Shaping a nanobody against a SUI1 domain-containing protein

A lysine ends in a positive charge, but its stem is greasy, and a surface that mixes lysines with hydrophobic residues asks a binder to satisfy both kinds of chemistry in a small space. This is the problem posed by a SUI1 domain-containing protein from Hymenolepididae, where K37 and K65 share a site with I35, V39, L79 and the polar Q33 and Q81. All structures and outcomes here come from computational prediction rather than measurement, and real binding may differ.

Target sequence: MKRDQNFRFYDPYADEEIEQPEDGLVHIRVHKQAIHKFVTTVSGVPEKYHLRTILKCCMREFGCKGGIKQNNEFNEVMLLQGDRRTGVYEFLTENNLVSPECIRVHGN

Starting nanobody: QVQLVESGGGLVQPGGRLRLSCAASGFTFSDFDMQWYRQSPGTERELVAAIDSDTGETDYGDSVKGRFTISRDNAKTTVYLEMNSLKPEDTATYYCSALNVVNRYWGRGTQVTVSS

A model of the two together, with the target as the first chain:
């Protein structure tokens, strides 16, 4: 039985909420969507920031598709096609939106 | 209302062929990658074939390469699976799936049974 690089069904966007700890941090994760398809999720961005503007800037800078999924009434998650963990981290810190100590970049 | 409706399944003999269709509505079809998955009782759902929304690039599970062909018709909002040289191990429920960055949709499935 092959387990390495094997394609398993994995859909973090079905009807499940994306897990978000209430810790005051921005969480940047990557998930496998399909064969050779990844998505980056960014959760916990403070509501004082206009998340759709941040999304549009990231999509333009990275040349990728993206969107926003509402996890619940007050919890929106930004999604970007591909593994954009480093790019999002740099965007948030270089534009002084979120300080580095308030960002958690998660591994695979 | 989003709909994915599979058709074309059935009973065939080993070595036979089938063509599955999945008619899509309720979303902008050209923005979504289209995929076929299958599942047999007691197994995990596995990817059979995928076709990229932007490039048209296709990919296949190892067990079906060379026998199955995925294609799409954006004007008819339909994705197809041509299945040739069918084997008993291809017996499964086949599901159409549509995926973009934010959403994934599933069809109800169509049964394919390969038996002598």
């Amino acid at each position: 039985m092959k387990r390495d690089q094997n394609f398993r069904f994995y859909d973090p966007y079905a009807d499940e909420e994306i897990e978000q700890p209430e810790d005051g941090l921005v969480h940047i994760r990557v998930h496998k969507q399909a064969i050779h398809k990844f998505v980056t999720t960014v959760s916990g961005v403070p509501e004082k920031y206009h998340l759709r503007t941040i999304l549009k800037c990231c999509m333009r800078e990275f040349g990728c598709k993206g969107g926003i999924k509402q996890n619940n009434e007050f919890n929106e998650v930004m999604l970007l096609q591909g593994d954009r963990r480093t790019g999002v981290y740099e965007f948030l810190t270089e534009n002084n939106l979120v300080s580095p100590e308030c960002i958690r970049v998660h591994g695979n | 209302q989003v709909q994915l409706v599979e058709s074309g399944g059935g009973l065939v003999q080993p070595g036979g062929r089938l063509r599955l269709s999945c008619a899509a509505s309720g979303f902008t079809f050209s923005d979504f990658d289209m995929q076929w998955y299958r599942q047999s009782p007691g197994t995990e759902r596995e990817l059979v074939a995928a076709i990229d929304s932007d490039t048209g690039e296709t990919d296949y599970g190892d067990s079906v390469k060379g026998r199955f062909t995925i294609s799409r018709d954006n004007a008819k909002t339909t994705v197809y699976l041509e299945m040739n040289s069918l084997k008993p191990e291809d017996t499964a429920t086949y599901y159409c799936s549509a995926l973009n960055v934010v959403n994934r949709y599933w069809g109800r499935g169509t049964q394919v049974t390969v038996s002598s």

Residues are numbered sequentially along each chain, without an antibody numbering scheme. At the start, binder D33 in CDR1 and D52 in CDR2 form salt bridges with target K37, while binder D54 pairs with target K65. Every substitution is in the binder, and each mutant is compared with the parent sequence, the best design up to that point.

Should R104V be adopted, the target is predicted to be held more weakly. This CDR3 arginine forms a salt bridge with target D11 and a hydrogen bond to the backbone of target Q33. Valine's side chain can make neither, which may explain why the mutant has no reliable placement.

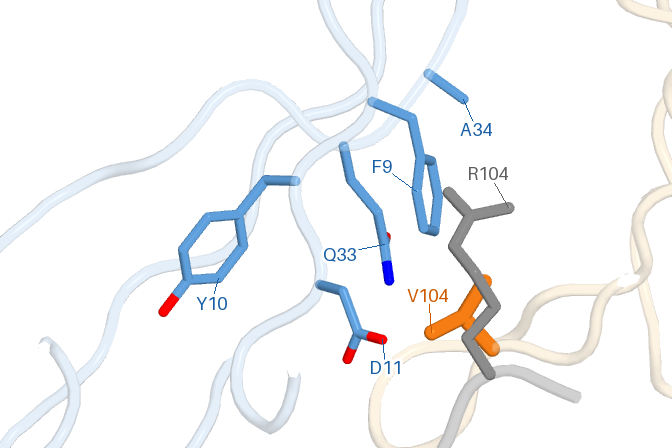
R104V near target D11 and Q33, with the old side chain gray, the new one orange and target residues blue. Dashes in these pictures mark polar contacts in a single prediction; the text goes by what most predictions agree on, which may be fewer bonds.

D59R+V101A makes the nanobody a poorer binder in the model. In the parent, D59 in CDR2 rests on target I35, and V101 in CDR3 lies against target K65, G66, L79, L80 and Q81. The mutant cannot be placed with confidence. Either the positive charge or the smaller side chain could be responsible.

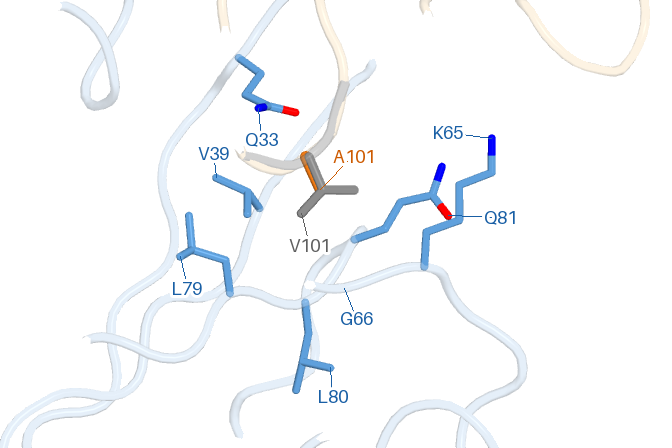
V101A, overlaid on the parent's pose, with target V39, K65, L79 and Q81.

In silico, the L99E mutant's affinity improves over the parent sequence, and it becomes the new parent. Both side chains at this CDR3 position lie against target Q33, but the nanobody shifts, bringing binder Q35 onto target A34 and binder A50 onto target I35. Glutamate may suit the polar neighbourhood better than leucine does.

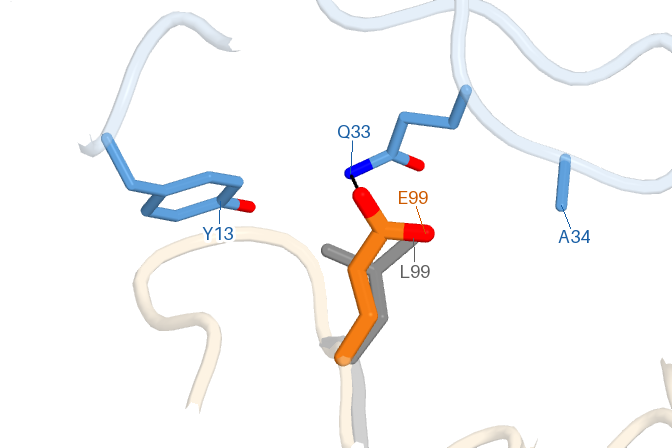
L99E beside target Y13, Q33 and A34.

With E99A, the target is expected to be held far more weakly, so the parent stands. Alanine lacks the reach and charge of the glutamate that leans on target Q33, and no dependable binding arrangement emerges.

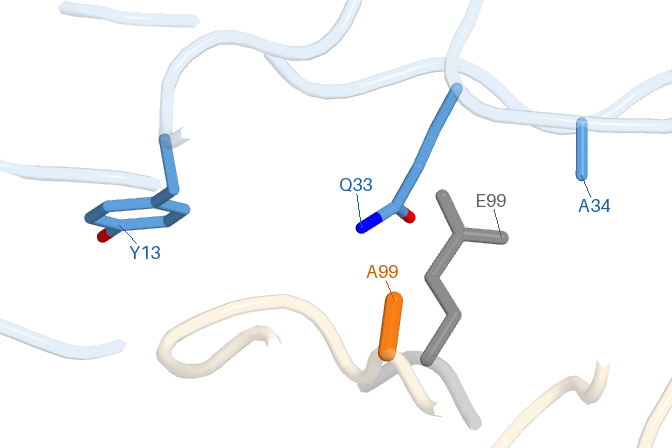
E99A with target Y13, Q33 and A34.

R104N leaves predicted binding about the same and is not kept. In the current parent, R104 rests against target Y13. Asparagine finds no lasting partner, while binder D59 gains a hydrogen bond to target H36. Arginine therefore seems dispensable in this pose.

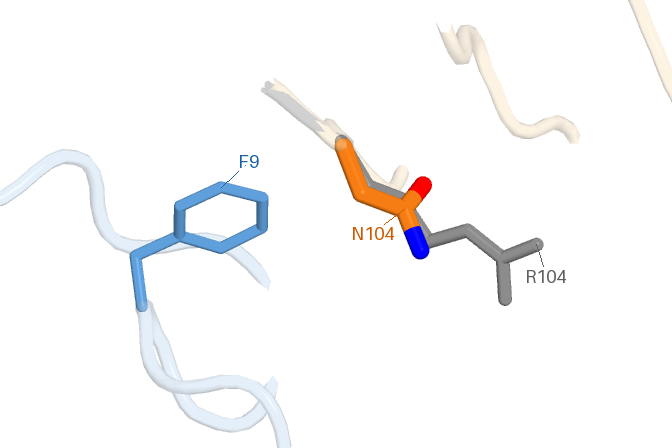
R104N near target F9, with the parent overlaid on the new pose.

The S53A+R104K mutant's computed affinity rises above the parent's, and both substitutions are carried forward. Position 53 in CDR2 has no consistent target contact before or after, and lysine gives up the arginine's contact with target Y13. The contacts do not explain the gain, and neither substitution can be credited alone.

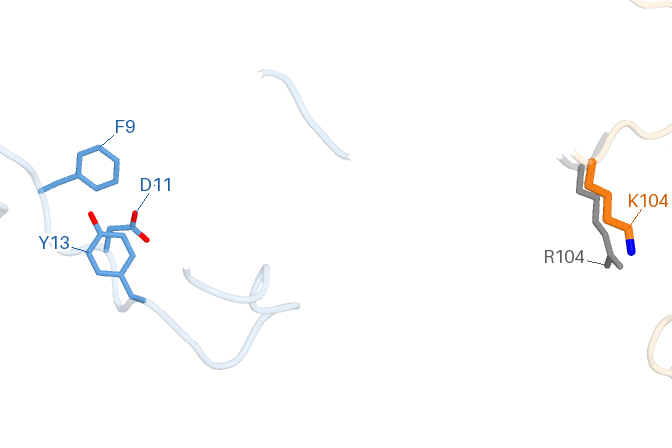
R104K with target F9, D11 and Y13.

If V101D is adopted, the predicted hold on the target becomes far weaker. The parent's valine nestles among target V39, K65, L79, L80 and Q81, whereas the mutant has no trustworthy pose. Burying a carboxylate among hydrophobic groups is probably too costly, even with a lysine nearby.

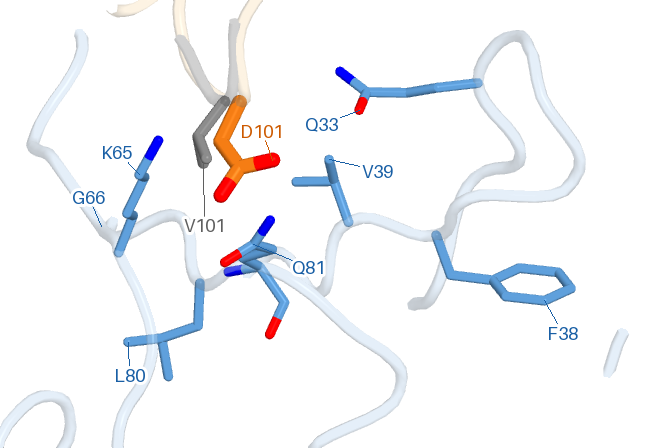
V101D, overlaid on the parent's pose, with target V39, K65, L80 and Q81.

V101Y makes the modelled binding much worse. Tyrosine touches target K65 and G66 but loses valine's contacts with target V39, L79, L80 and Q81. The salt bridge from binder D54 to target K65 also goes, as does binder V102's contact with target G67. The ring appears too large for the space.

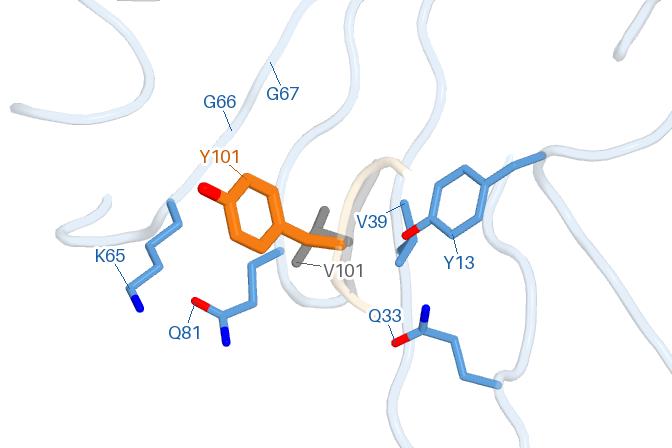
V101Y with target V39, K65 and G66, the parent overlaid on the new pose.

In silico, the E99N mutant's affinity falls far below the parent's. The shorter, neutral asparagine only grazes target Y13 and Q33, and the nanobody shifts. Binder N100 trades its backbone hydrogen bond with target Q33 for one with target Y13, while binder A50 leaves target I35 and binder V101 leaves target V39. Polarity alone seems insufficient at position 99.

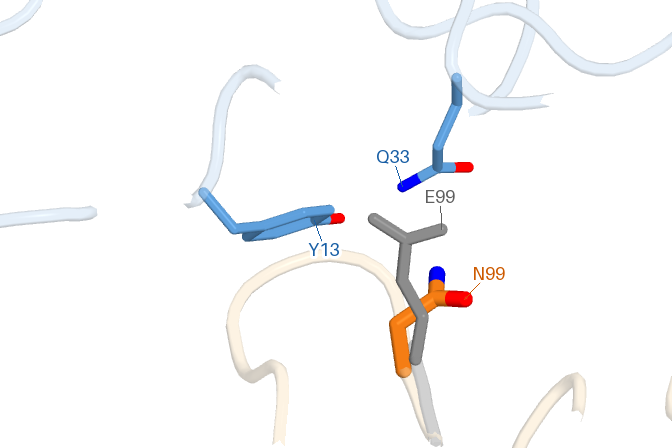
E99N beside target Y13 and Q33, with the parent overlaid on the new pose.

Should D52Y be made, the target is expected to be held much less tightly. A bulky ring replaces an aspartate paired with target K37, and the model finds no convincing complex. Lost charge and crowding are both plausible causes.

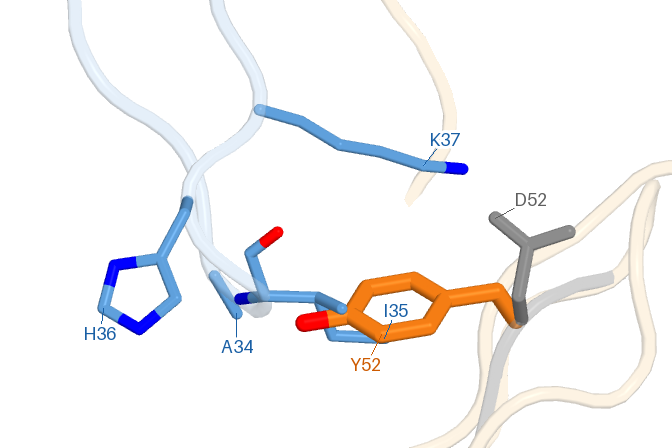
D52Y, overlaid on the parent's pose, near target I35 and K37.

D52Y+D54T makes for far poorer predicted binding than the parent's. The pair removes CDR2's salt bridges to target K37 and K65, leaving the pose uncertain. Since D52Y does comparable harm alone, this says little about threonine at 54.

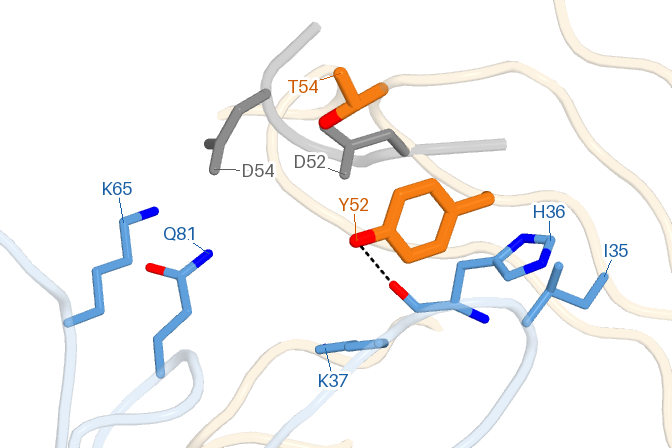
D52Y+D54T with target I35, K37 and K65.

The computed affinity of D31S+A50L declines steeply, with no reliable placement. Binder D31 in CDR1 only brushes target K65, while A50 in CDR2 sits against target I35. Leucine may crowd that contact, although the loss of the aspartate could also contribute.

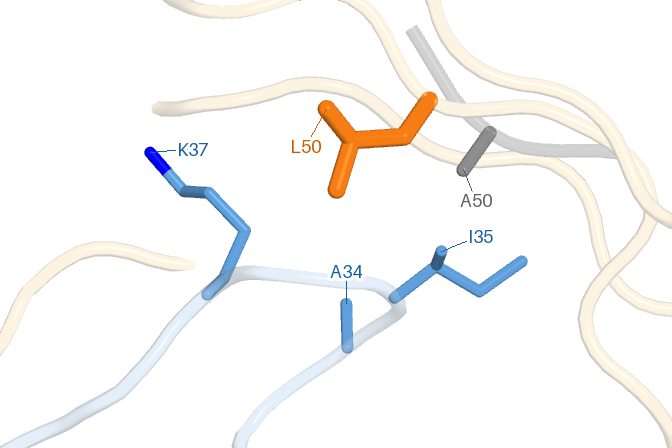
A50L with target A34, I35 and K37.

With D52A, the target is predicted to be held about as tightly, and the parent is retained. Alanine hardly reaches target I35 and K37, but binder D54 switches its salt bridge from target K65 to K37. Binder E57 settles on target I35, and binder V101 loses touch with target K65. A neighbour can apparently cover for the missing charge, which points to bulk as tyrosine's problem at 52.

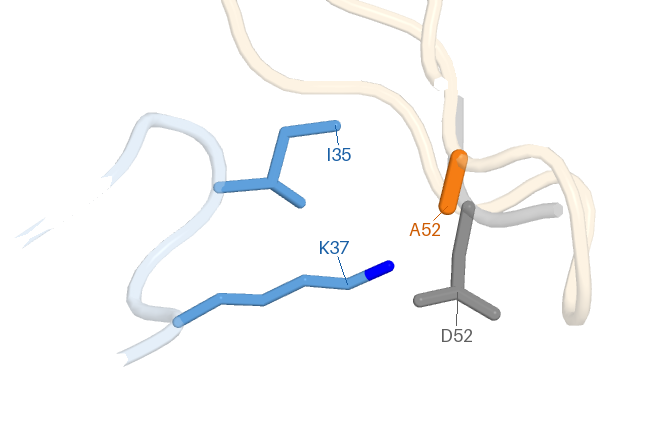
D52A beside target I35 and K37.

D33F+E99D makes the nanobody bind worse in the model, and in a different pose. Phenylalanine lies against target Q33 and K37 in place of the salt bridge to K37. The shorter acid at 99 leaves target Q33 and hydrogen bonds to target H31. The two effects cannot be separated.

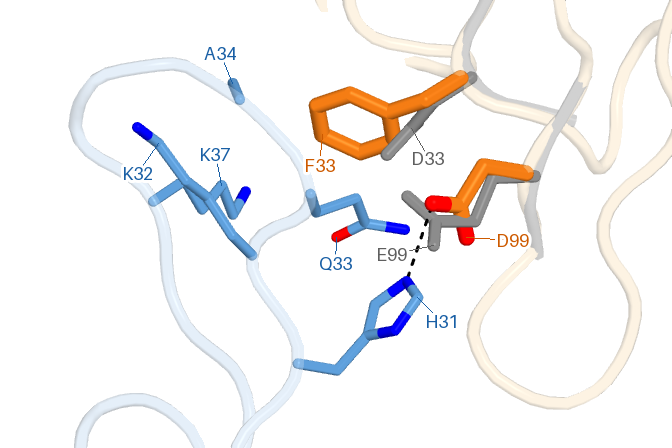
D33F+E99D with target H31, Q33 and K37, the parent overlaid on the new pose.

In silico, the A50T mutant's affinity drops below the parent's. Threonine does not keep alanine's contact with target I35, and the nanobody shifts so that its framework L47 meets I35 instead. Position 50 may have little room for anything beyond a methyl group.

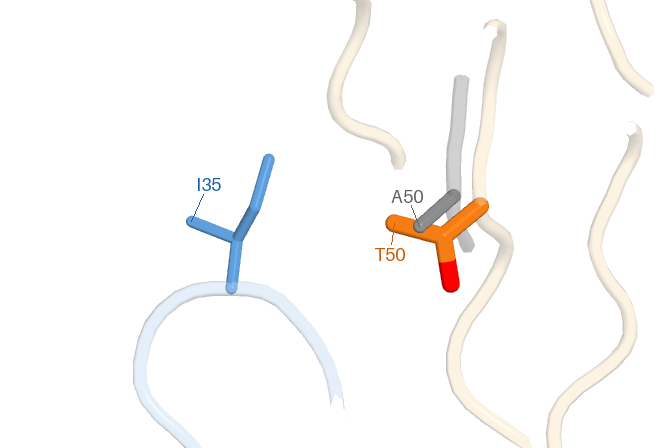
A50T beside target I35.

Should E99L be adopted, restoring the starting residue, the predicted hold weakens greatly. Leucine lies against target Y13 and Q33, and the pose slides. Binder Q35 and D59 gain hydrogen bonds to the target backbone, but binder A50 loses target I35, N100 loses its bond to target Q33, and V101 loses target V39. Asparagine causes the same losses, suggesting that glutamate helps seat the whole interface.

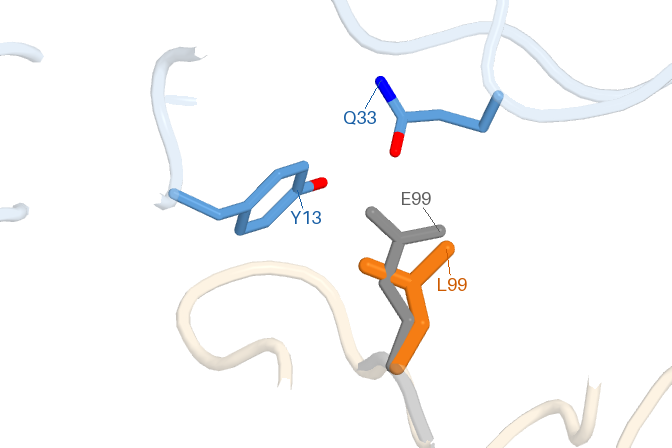
E99L with target Y13 and Q33, the parent overlaid on the new pose.

V101R makes the expected binding far worse, and no credible pose is found. A long cation replaces the valine packed among target V39, L79 and their neighbours, close to positively charged target K65. Both size and charge probably count against it.

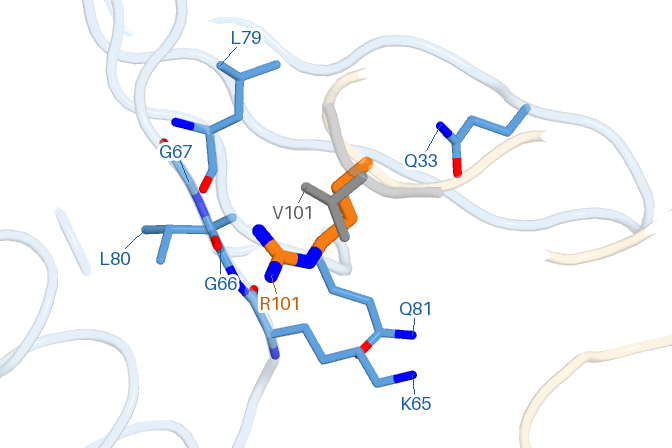
V101R, overlaid on the parent's pose, with target K65, L79, L80 and Q81.

The D59Y mutant's modelled affinity improves, making it the parent sequence. Aspartate's hydrogen bond to target H36 gives way to tyrosine packing against target I35, which binder A50 no longer touches. Binder E99 also gains a hydrogen bond to the backbone of target A34. A broad ring plausibly makes a good cover for this hydrophobic loop residue.

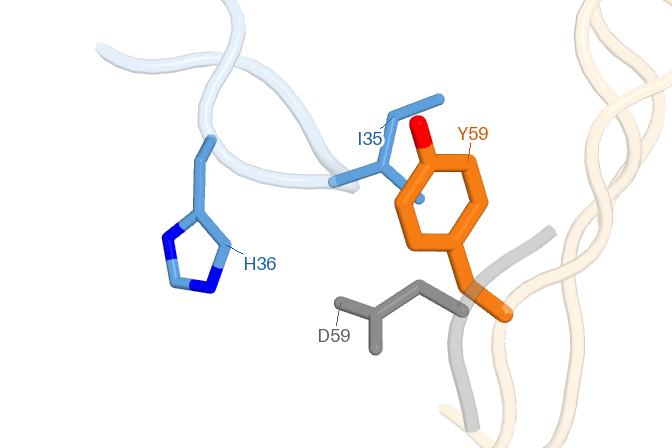
D59Y with target I35 and H36.

With Y59I, the target is predicted to be held more weakly, so tyrosine stays. Isoleucine still touches target I35, and binder Q35 gains contact with target A34, but binder E99 loses its hydrogen bond to the A34 backbone. Shape seems to matter here as well as hydrophobicity.

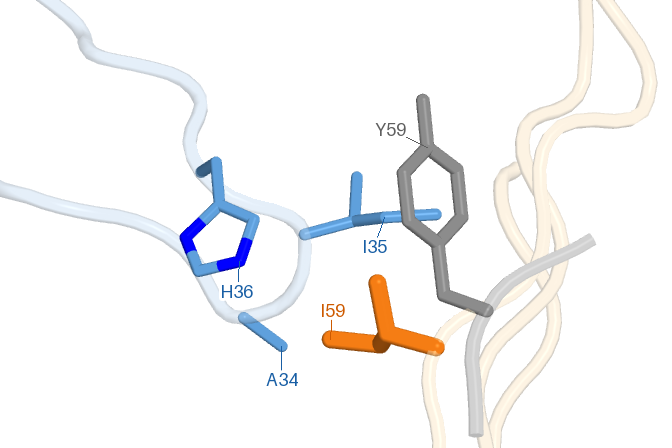
Y59I with target A34, I35 and H36.

The best design overall carries S53A+D59Y+L99E+R104K. Its interface is modelled with confidence, and it is predicted to bind far better than the starting nanobody.

Final sequence: QVQLVESGGGLVQPGGRLRLSCAASGFTFSDFDMQWYRQSPGTERELVAAIDADTGETYYGDSVKGRFTISRDNAKTTVYLEMNSLKPEDTATYYCSAENVVNKYWGRGTQVTVSS

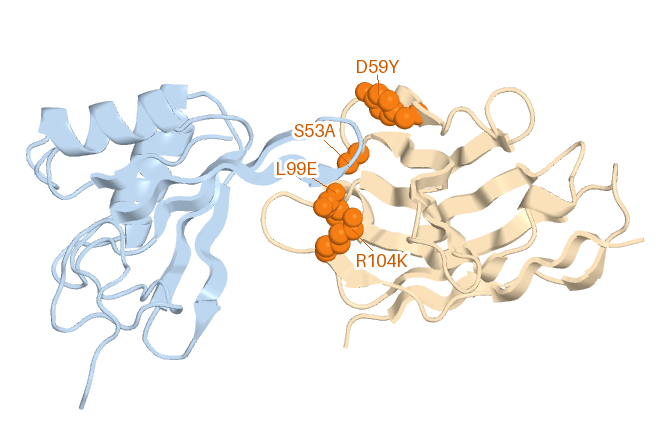
The final complex, with the target pale blue, the binder pale orange and side chains that differ from the start as orange spheres.

Against this target, the predictions favor an interface anchored by CDR3. Binder position 101 calls for a compact hydrophobic side chain, valine, among target V39, K65, L79, L80 and Q81, with charges and large rings avoided. Position 99 calls for glutamate beside target Q33 and A34, where alanine, asparagine and leucine all fall short. Alongside these, the backbone of binder N100 bonds to target Q33, and binder V102 rests on target G67 and K69.

Around that anchor, the predictions favor tyrosine at binder position 59 over target I35, and acids facing the lysines: binder D33 and D52 for target K37, and binder D54 for target K65. Position 52 tolerates alanine but not a bulky ring, and position 50 is best kept small. Position 104 needs no steady target contact in the final pose, and the polar residues tried there are tolerated.